The starting design was a 93-residue minibinder against a PASTA domain-containing protein from Pelotomaculum. Its first helix lay across the target's strands and neighbouring loops, and its second helix contributed a smaller patch. All structures and binding effects described here were computed, not measured.

Target sequence: MDGYPDVAGLPLSEAIEQCKALGFEVDIVITRPVRDVPGGKLRAVRFNIVSKNNGVLTVVVEDTRKGGG

Starting binder: LSPRERRLRARVEVLRYEALHVLDHVKAGERMEIQIRLLLQDMLAVANGVYSDPKEAERYMNRVREIMKMPNPEEAVRKIIEILDEVLRKLDQ

A model of the two together, with the target as the first chain:
């Protein structure tokens, strides 16, 4: 089972590329703060396989703790 | 940190970002049960990578399993964040 995408922590574009390289179509779910900060970086948290060829990539916004200024 | 430890730290770091965002939503009254469950599952998945001593890994996993039983989601997520902070401090040693 070494072909499972190991995308945690990657920038979103790299995570998508890795999932697609392993044959998966990717659906994106973004978890963001209630008060979203424009321009935050998107990073992958996990990829969950939903069907043979499809999975859900959970994504977070980096640097939200500093956006309170 | 070794390359493996850097990847592990990056994984724990994004879990902490997710937990902080989930806490915001829970405090705003939103239901986040699925996201909390996924956080806890991933916290269990990193145990053996973070703790080389099996007894320490088992103690960590038991703490995570106790959070799975908590009925109050805000308390659960706050505990998740506490544990993730501890893990990050350990990895930064």
């Amino acid at each position: 089972m070494d072909g499972y995408p190991d995308v945690a922590g990657l920038p979103l574009s790299e995570a998508i590329e890795q999932c697609k390289a392993l044959g998966f179509e990717v659906d994106i779910v973004i978890t963001r703060p209630v008060r979203d900060v424009p321009g935050g970086k998107l990073r992958a948290v996990r990829f969950n396989i939903v069907s043979k060829n499809n999975g859900v990539l959970t994504v977070v916004v980096e640097d939200t703790r500093k956006g309170g200024g | 940190l070794s390359p493996r430890e850097r990847r592990l730290r990056a994984r724990v770091e994004v879990l902490r970002y997710e937990a902080l965002h989930v806490l915001d939503h829970v405090k705003a009254g939103e239901r986040m049960e699925i996201q909390i469950r996924l956080l806890l599952q991933d916290m269990l998945a990193v145990a053996n990578g973070v703790y080389s001593d099996p007894k320490e890994a088992e103690r960590y996993m038991n703490r995570v399993r106790e959070i799975m039983k908590m009925p109050n989601p805000e308390e659960a997520v706050r505990k998740i964040i506490e544990i993730l902070d501890e893990v990050l401090r350990k990895l930064d040693q």

Along helix 1, binder R7 formed a salt bridge with target D6, R11 rested on target A8, and E13 paired with target R43. Binder V14, Y17, E18 and H21 gathered around target V60, while D24 and H25 met the target loop from R32 to V34. Target R46 was held from both helices, by binder E18, L38 and D42.

## Step 1: L15M and Y17D

In helix 1, binder L15 only grazed target V45 and R46, whereas Y17 lay against target V60 and E62. Together the edits were predicted to be severely damaging. No reliable bound arrangement emerged, and this step alone could not apportion the loss.

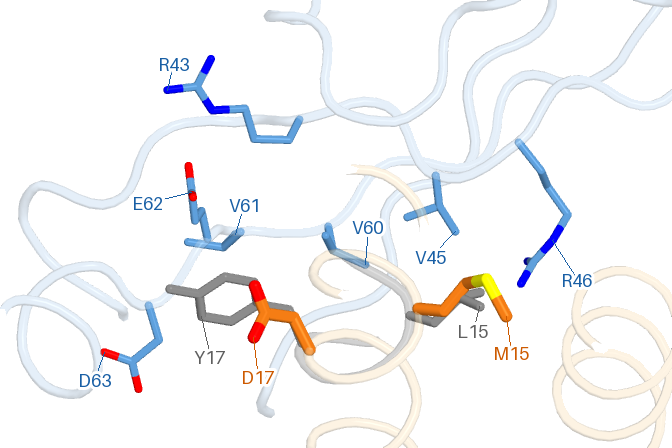
Binder edits Y17D and L15M, with old side chains gray, new ones orange, and target residues including V45, R46, V60 and E62 blue. The close-ups each come from a single predicted structure, whose polar contacts are dashed; the text goes by what most predictions agree on, which may be fewer bonds.

## Step 2: R7Y and R16F

Binder R7 paired with target D6, while R16, also in helix 1, had no lasting partner. Computed binding fell steeply, and the variant could not be placed with confidence. Tyrosine cannot keep the salt bridge, a plausible cause, although R16F may have contributed.

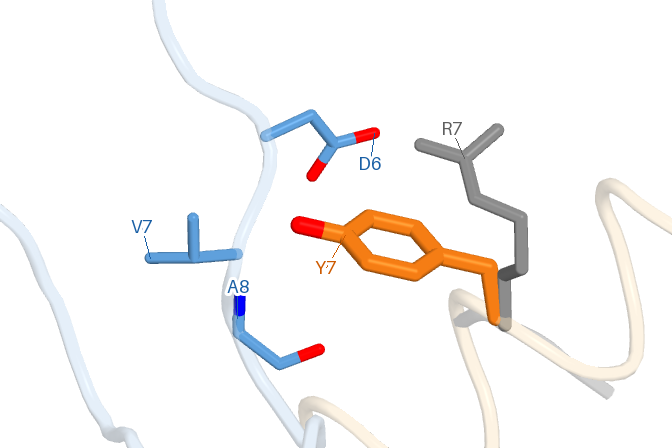
R7Y laid onto the earlier design's pose, beside target D6, V7 and A8.

## Step 3: Y17D

The binder tyrosine covering target V60 and E62 was now replaced on its own. The variant was predicted to bind far worse and gave no dependable pose, so this edit sufficed without L15M. Aspartate probably both uncovered the valine and brought a negative charge near the glutamate.

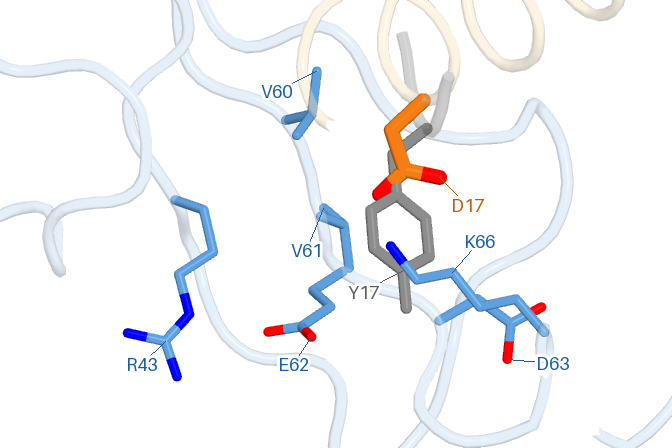
Y17D near target R43, V60, E62 and D63.

## Step 4: L20I

Binder L20, in helix 1, made no persistent contact with the target. Isoleucine was expected to hurt and was not kept. It likewise stayed clear of the target, and binder Y17 gained contact with target D63, so the contacts did not explain the decline. A beta-branched side chain may have suited the helix less well.

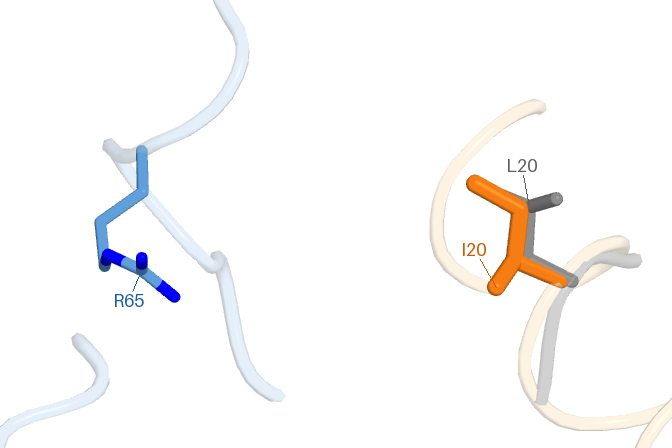
L20I with target R65.

## Step 5: R7K

This edit exchanged the binder arginine that paired with target D6 for another basic residue. It was predicted to be tolerated, with no clear gain, and the starting sequence remained the working design. Lysine kept the salt bridge, suggesting that positive charge mattered more than the group carrying it.

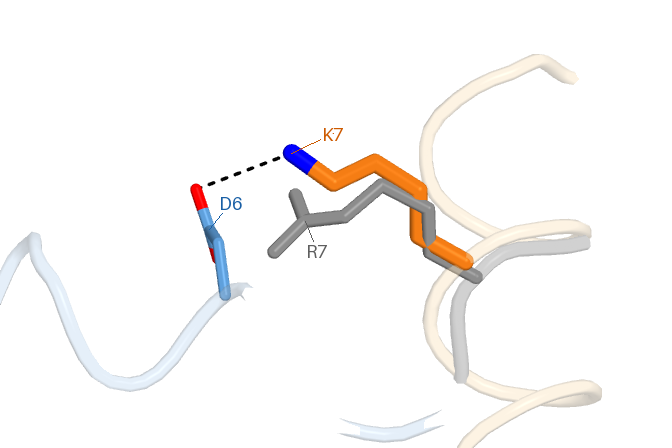
R7K beside target D6.

## Step 6: D24S and L39T

Binder D24, in helix 1, leaned on target V34, and L39, in helix 2, brushed target R46. Computed binding went up, and both edits entered the working design.

S24 stayed against target V34 and added a hydrogen bond to its backbone. T39 remained marginal to the interface, and binder E18 lost contact with target V45. The hydrogen bond offered one possible explanation, but neither edit was tested alone here.

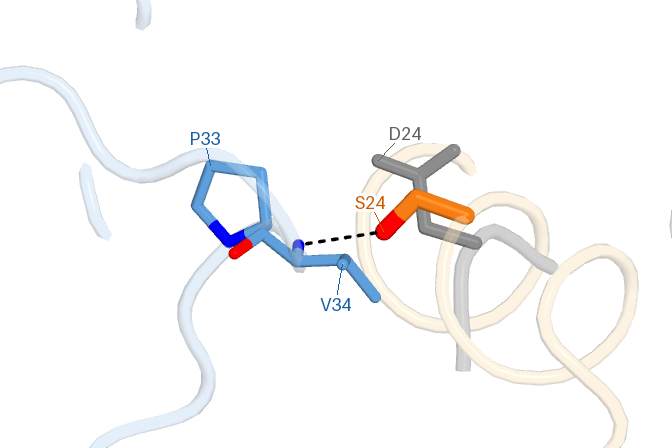
D24S beside target P33 and V34.

## Step 7: E18K

Binder E18, in helix 1, formed a salt bridge with target R46 and touched target V60. Reversing its charge was predicted to be highly damaging, and no trustworthy complex was obtained. Lysine presumably turned attraction to the arginine into repulsion.

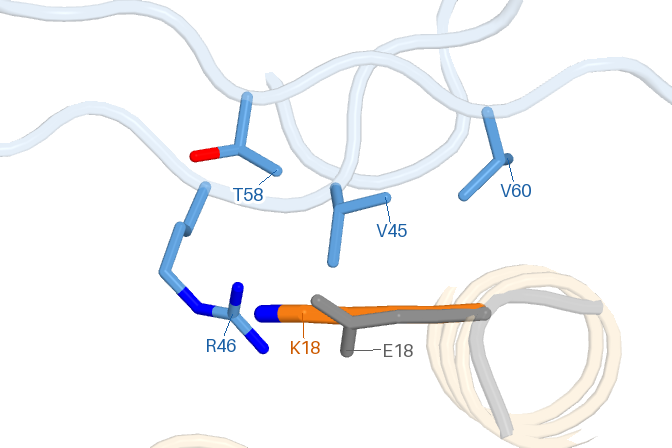
E18K laid onto the earlier design's pose, near target V45, R46, T58 and V60.

## Step 8: L38Q

In helix 2, binder L38 lay against target R46. Glutamine was predicted to be advantageous and was carried forward. It contacted the same arginine, leaving the gain without an evident cause, though an amide may suit these charged surroundings.

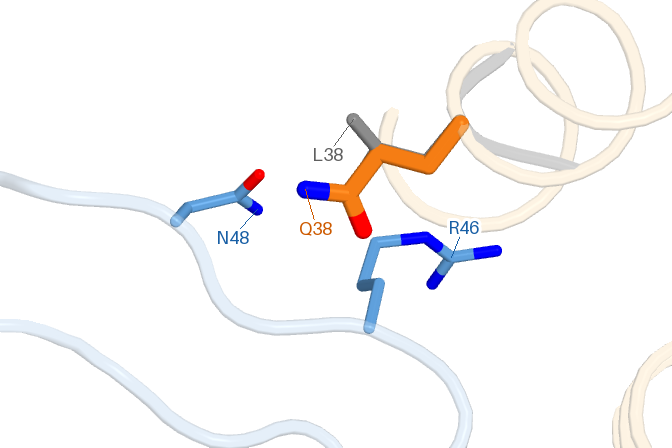
L38Q beside target R46 and N48.

## Step 9: S24E

Binder S24 touched target V34 and hydrogen-bonded to its backbone. With glutamate there, computed binding went down, and serine was retained. E24 preserved both interactions and also reached target P33, so lost contacts were not the explanation. Confining a longer, more flexible side chain against the loop may have been costly.

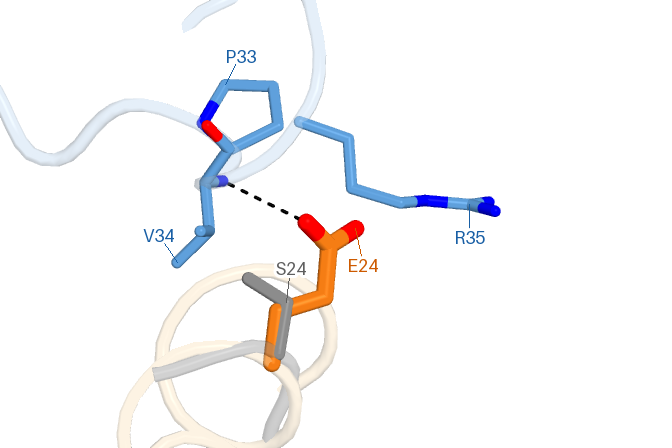
S24E beside target P33, V34 and R35.

## Step 10: S24D and Q38L

These edits restored the binder's starting residues where S24 met target V34 and Q38 met target R46. Computed binding was essentially level, and the working design stayed as it was.

D24 kept the backbone hydrogen bond, L38 still lay against the arginine, and binder H21 lost contact with target V60. The variant differed from the start only by L39T, which suggested that threonine had contributed to the earlier gain despite its slight contact, and that the S24 and Q38 pair was dispensable.

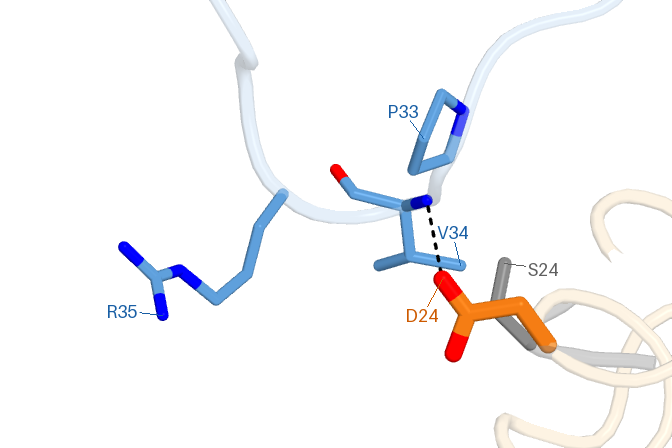
S24D beside target P33, V34 and R35.

## Step 11: V14A

Binder V14, in helix 1, sat among target G9, R43, V45 and V60. The alanine variant was predicted to bind better and became the working design.

A14 touched only target R43, but binder R7 now nestled against target D6 and G9, and binder Q38 gained a backbone hydrogen bond with target R46. Binder E13 lost its salt bridge to target R43, and H21 its contact with target V60. The smaller side chain may have let the helix settle differently, improving the fit elsewhere at the cost of its own contacts.

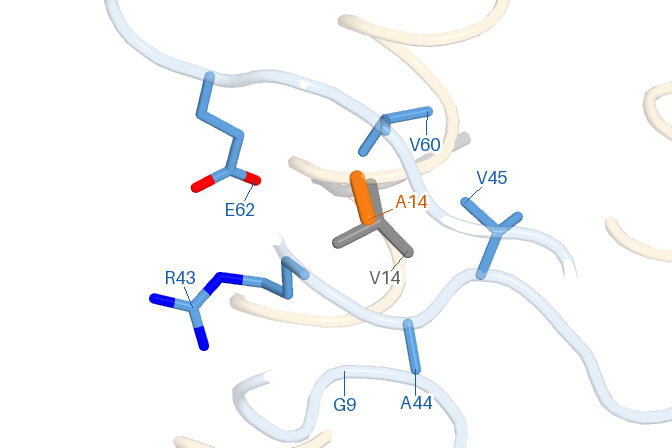
V14A among target G9, R43, V45 and V60.

## Step 12: A10V

Binder A10, one helical turn from A14, rested on target G9. Valine was expected to hurt greatly. The binder shifted, bringing V10 against target S13 and I16, and binder R7 lost its salt bridge, backbone hydrogen bond and packing with target D6. The close approach to the glycine apparently left no room for a branched side chain.

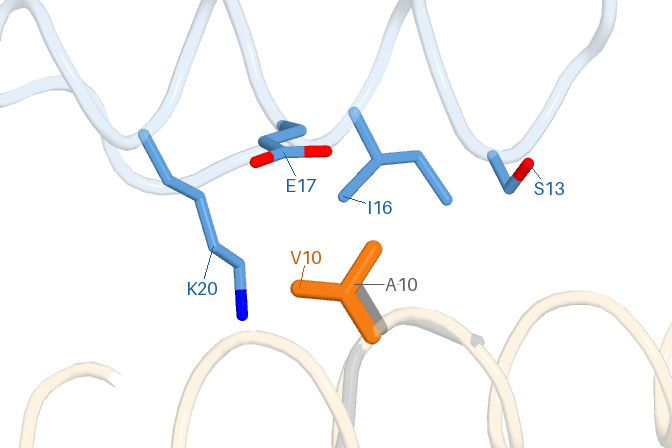
A10V with the old binder laid onto the new pose, near target S13, I16, E17 and K20.

## Step 13: R11K and S24W

Toward opposite ends of the helix 1 interface, binder R11 contacted target A8 and S24 hydrogen-bonded to target V34. Computed binding dropped sharply with the two edits.

K11 stayed on target A8 and added a salt bridge to target D6, whereas W24 found no stable partner. Binder R7, A14 and E18 lost contact with target G9, R43 and V60, respectively, although E18 gained target V45 and binder H21 gained target T31 and V60. Tryptophan may have been too bulky for the loop, but its effect was not separated from that of R11K.

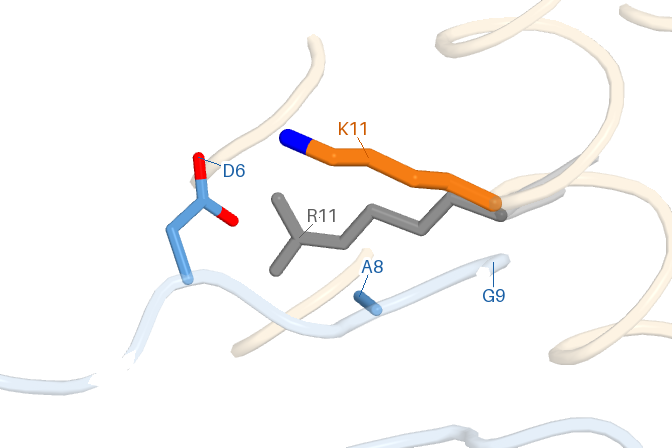
R11K near target D6, A8 and G9.

## Step 14: E13R

Binder E13, in helix 1, by now only skimmed target E62. The charge reversal was predicted to be tolerated but brought no benefit and was not adopted. R13 formed a salt bridge with target E62 while approaching the positive target R43, and binder Q38 lost its backbone hydrogen bond. These effects may have cancelled.

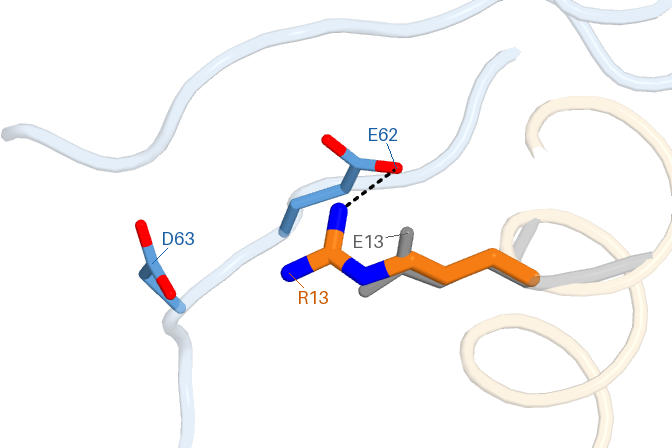
E13R near target E62 and D63.

## Step 15: R7K

In the working design, binder R7 now paired with target D6, hydrogen-bonded to the target backbone at D6 and A8, and lay against D6, G9 and L10. Lysine again left computed binding about the same, and arginine stayed.

K7 kept the salt bridge and hydrogen bond to target D6 and the contact with target L10. The arginine's other contacts disappeared, as did the hydrogen bond of binder Q38, suggesting that these mattered less than the charge pair.

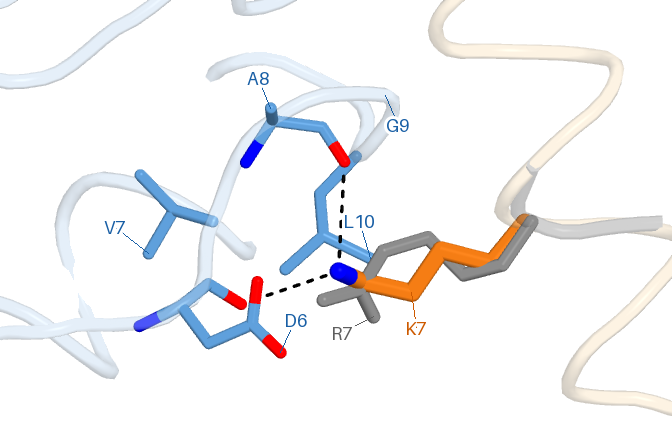
R7K beside the target loop from D6 to L10.

## Step 16: D42N

Binder D42, in helix 2, formed a salt bridge with target R46. Its replacement by asparagine was predicted to be severely damaging, and the binder's placement became uncertain. Because the two side chains are nearly the same size, the missing negative charge was the likeliest cause.

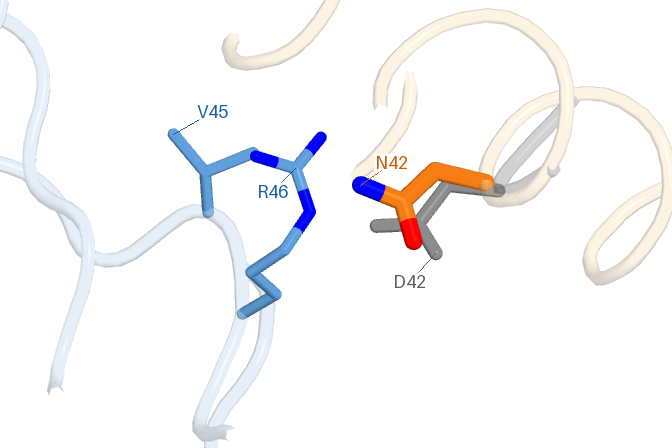
D42N laid onto the earlier design's pose, beside target V45 and R46.

## Step 17: A10S and Q38L

Binder A10 sat on target G9, and Q38 met target R46 through packing and a backbone hydrogen bond. The pair was expected neither to help nor to hurt and was not carried forward. S10 remained on the glycine, and L38 touched the arginine without the hydrogen bond. Serine seemed small enough to fit where valine had not, although the edits could have offset each other.

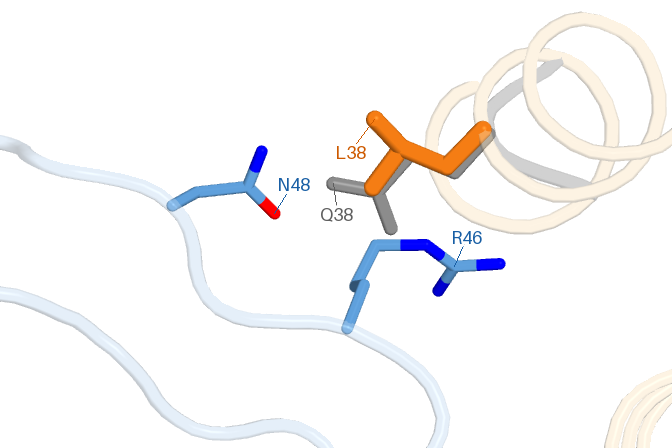
Q38L beside target R46 and N48.

## Step 18: E13K and T39Y

Binder E13 and T39 made only glancing contact with target E62 and R46, respectively. The variant was predicted to bind much worse.

Both new side chains remained peripheral. Binder Q38 lost its backbone hydrogen bond, but that loss had been tolerated before, so the contacts did not account for the result. Since arginine had been accepted at position 13, the bulky Y39 was the more likely cause, though it was not isolated.

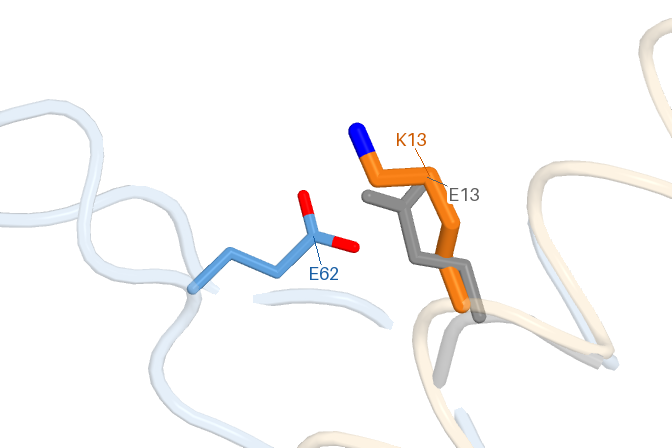
E13K beside target E62.

## The final design

The best design was the one reached in step 11, carrying V14A, D24S, L38Q and L39T. It was predicted to bind far better than the start, with a confidently modelled interface.

Final binder: LSPRERRLRARVEALRYEALHVLSHVKAGERMEIQIRQTLQDMLAVANGVYSDPKEAERYMNRVREIMKMPNPEEAVRKIIEILDEVLRKLDQ

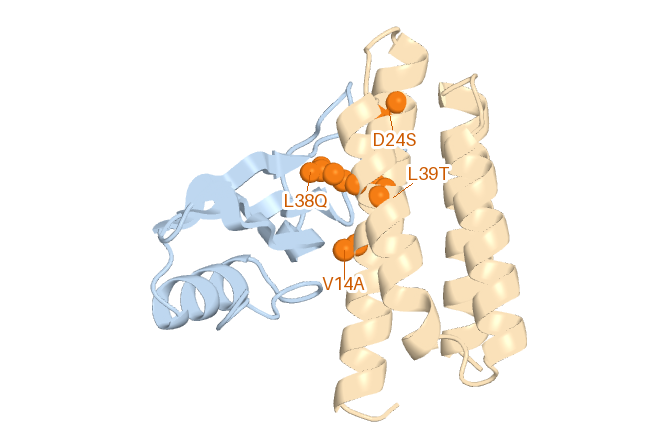
The whole final complex, with the target pale blue, the binder pale orange and the side chains that differ from the start as orange spheres.

The predictions favored acidic residues at binder positions 18 and 42 to hold target R46, tyrosine at 17 over target V60 and E62, and arginine or lysine at 7 facing target D6. Binder H21 and H25 hydrogen-bonded to the target backbone at V61 and R32, respectively, but were never varied.

Small side chains were favored where helix 1 ran close to the target: alanine or possibly serine at 10, alanine over valine at 14, and a short polar residue, serine or aspartate, at 24 beside target V34. Binder position 13 accepted glutamate or arginine. In helix 2, glutamine at 38 helped on its own, although leucine was tolerated in paired edits, and threonine at 39 had indirect support.

The predictions argued against reversing the charge at binder position 18, neutralizing 42, putting aspartate at 17, introducing beta-branching at 10 or 20, and lengthening 24. Large aromatics at 7, 24 and 39 were also suspect, though each was tried only alongside another edit.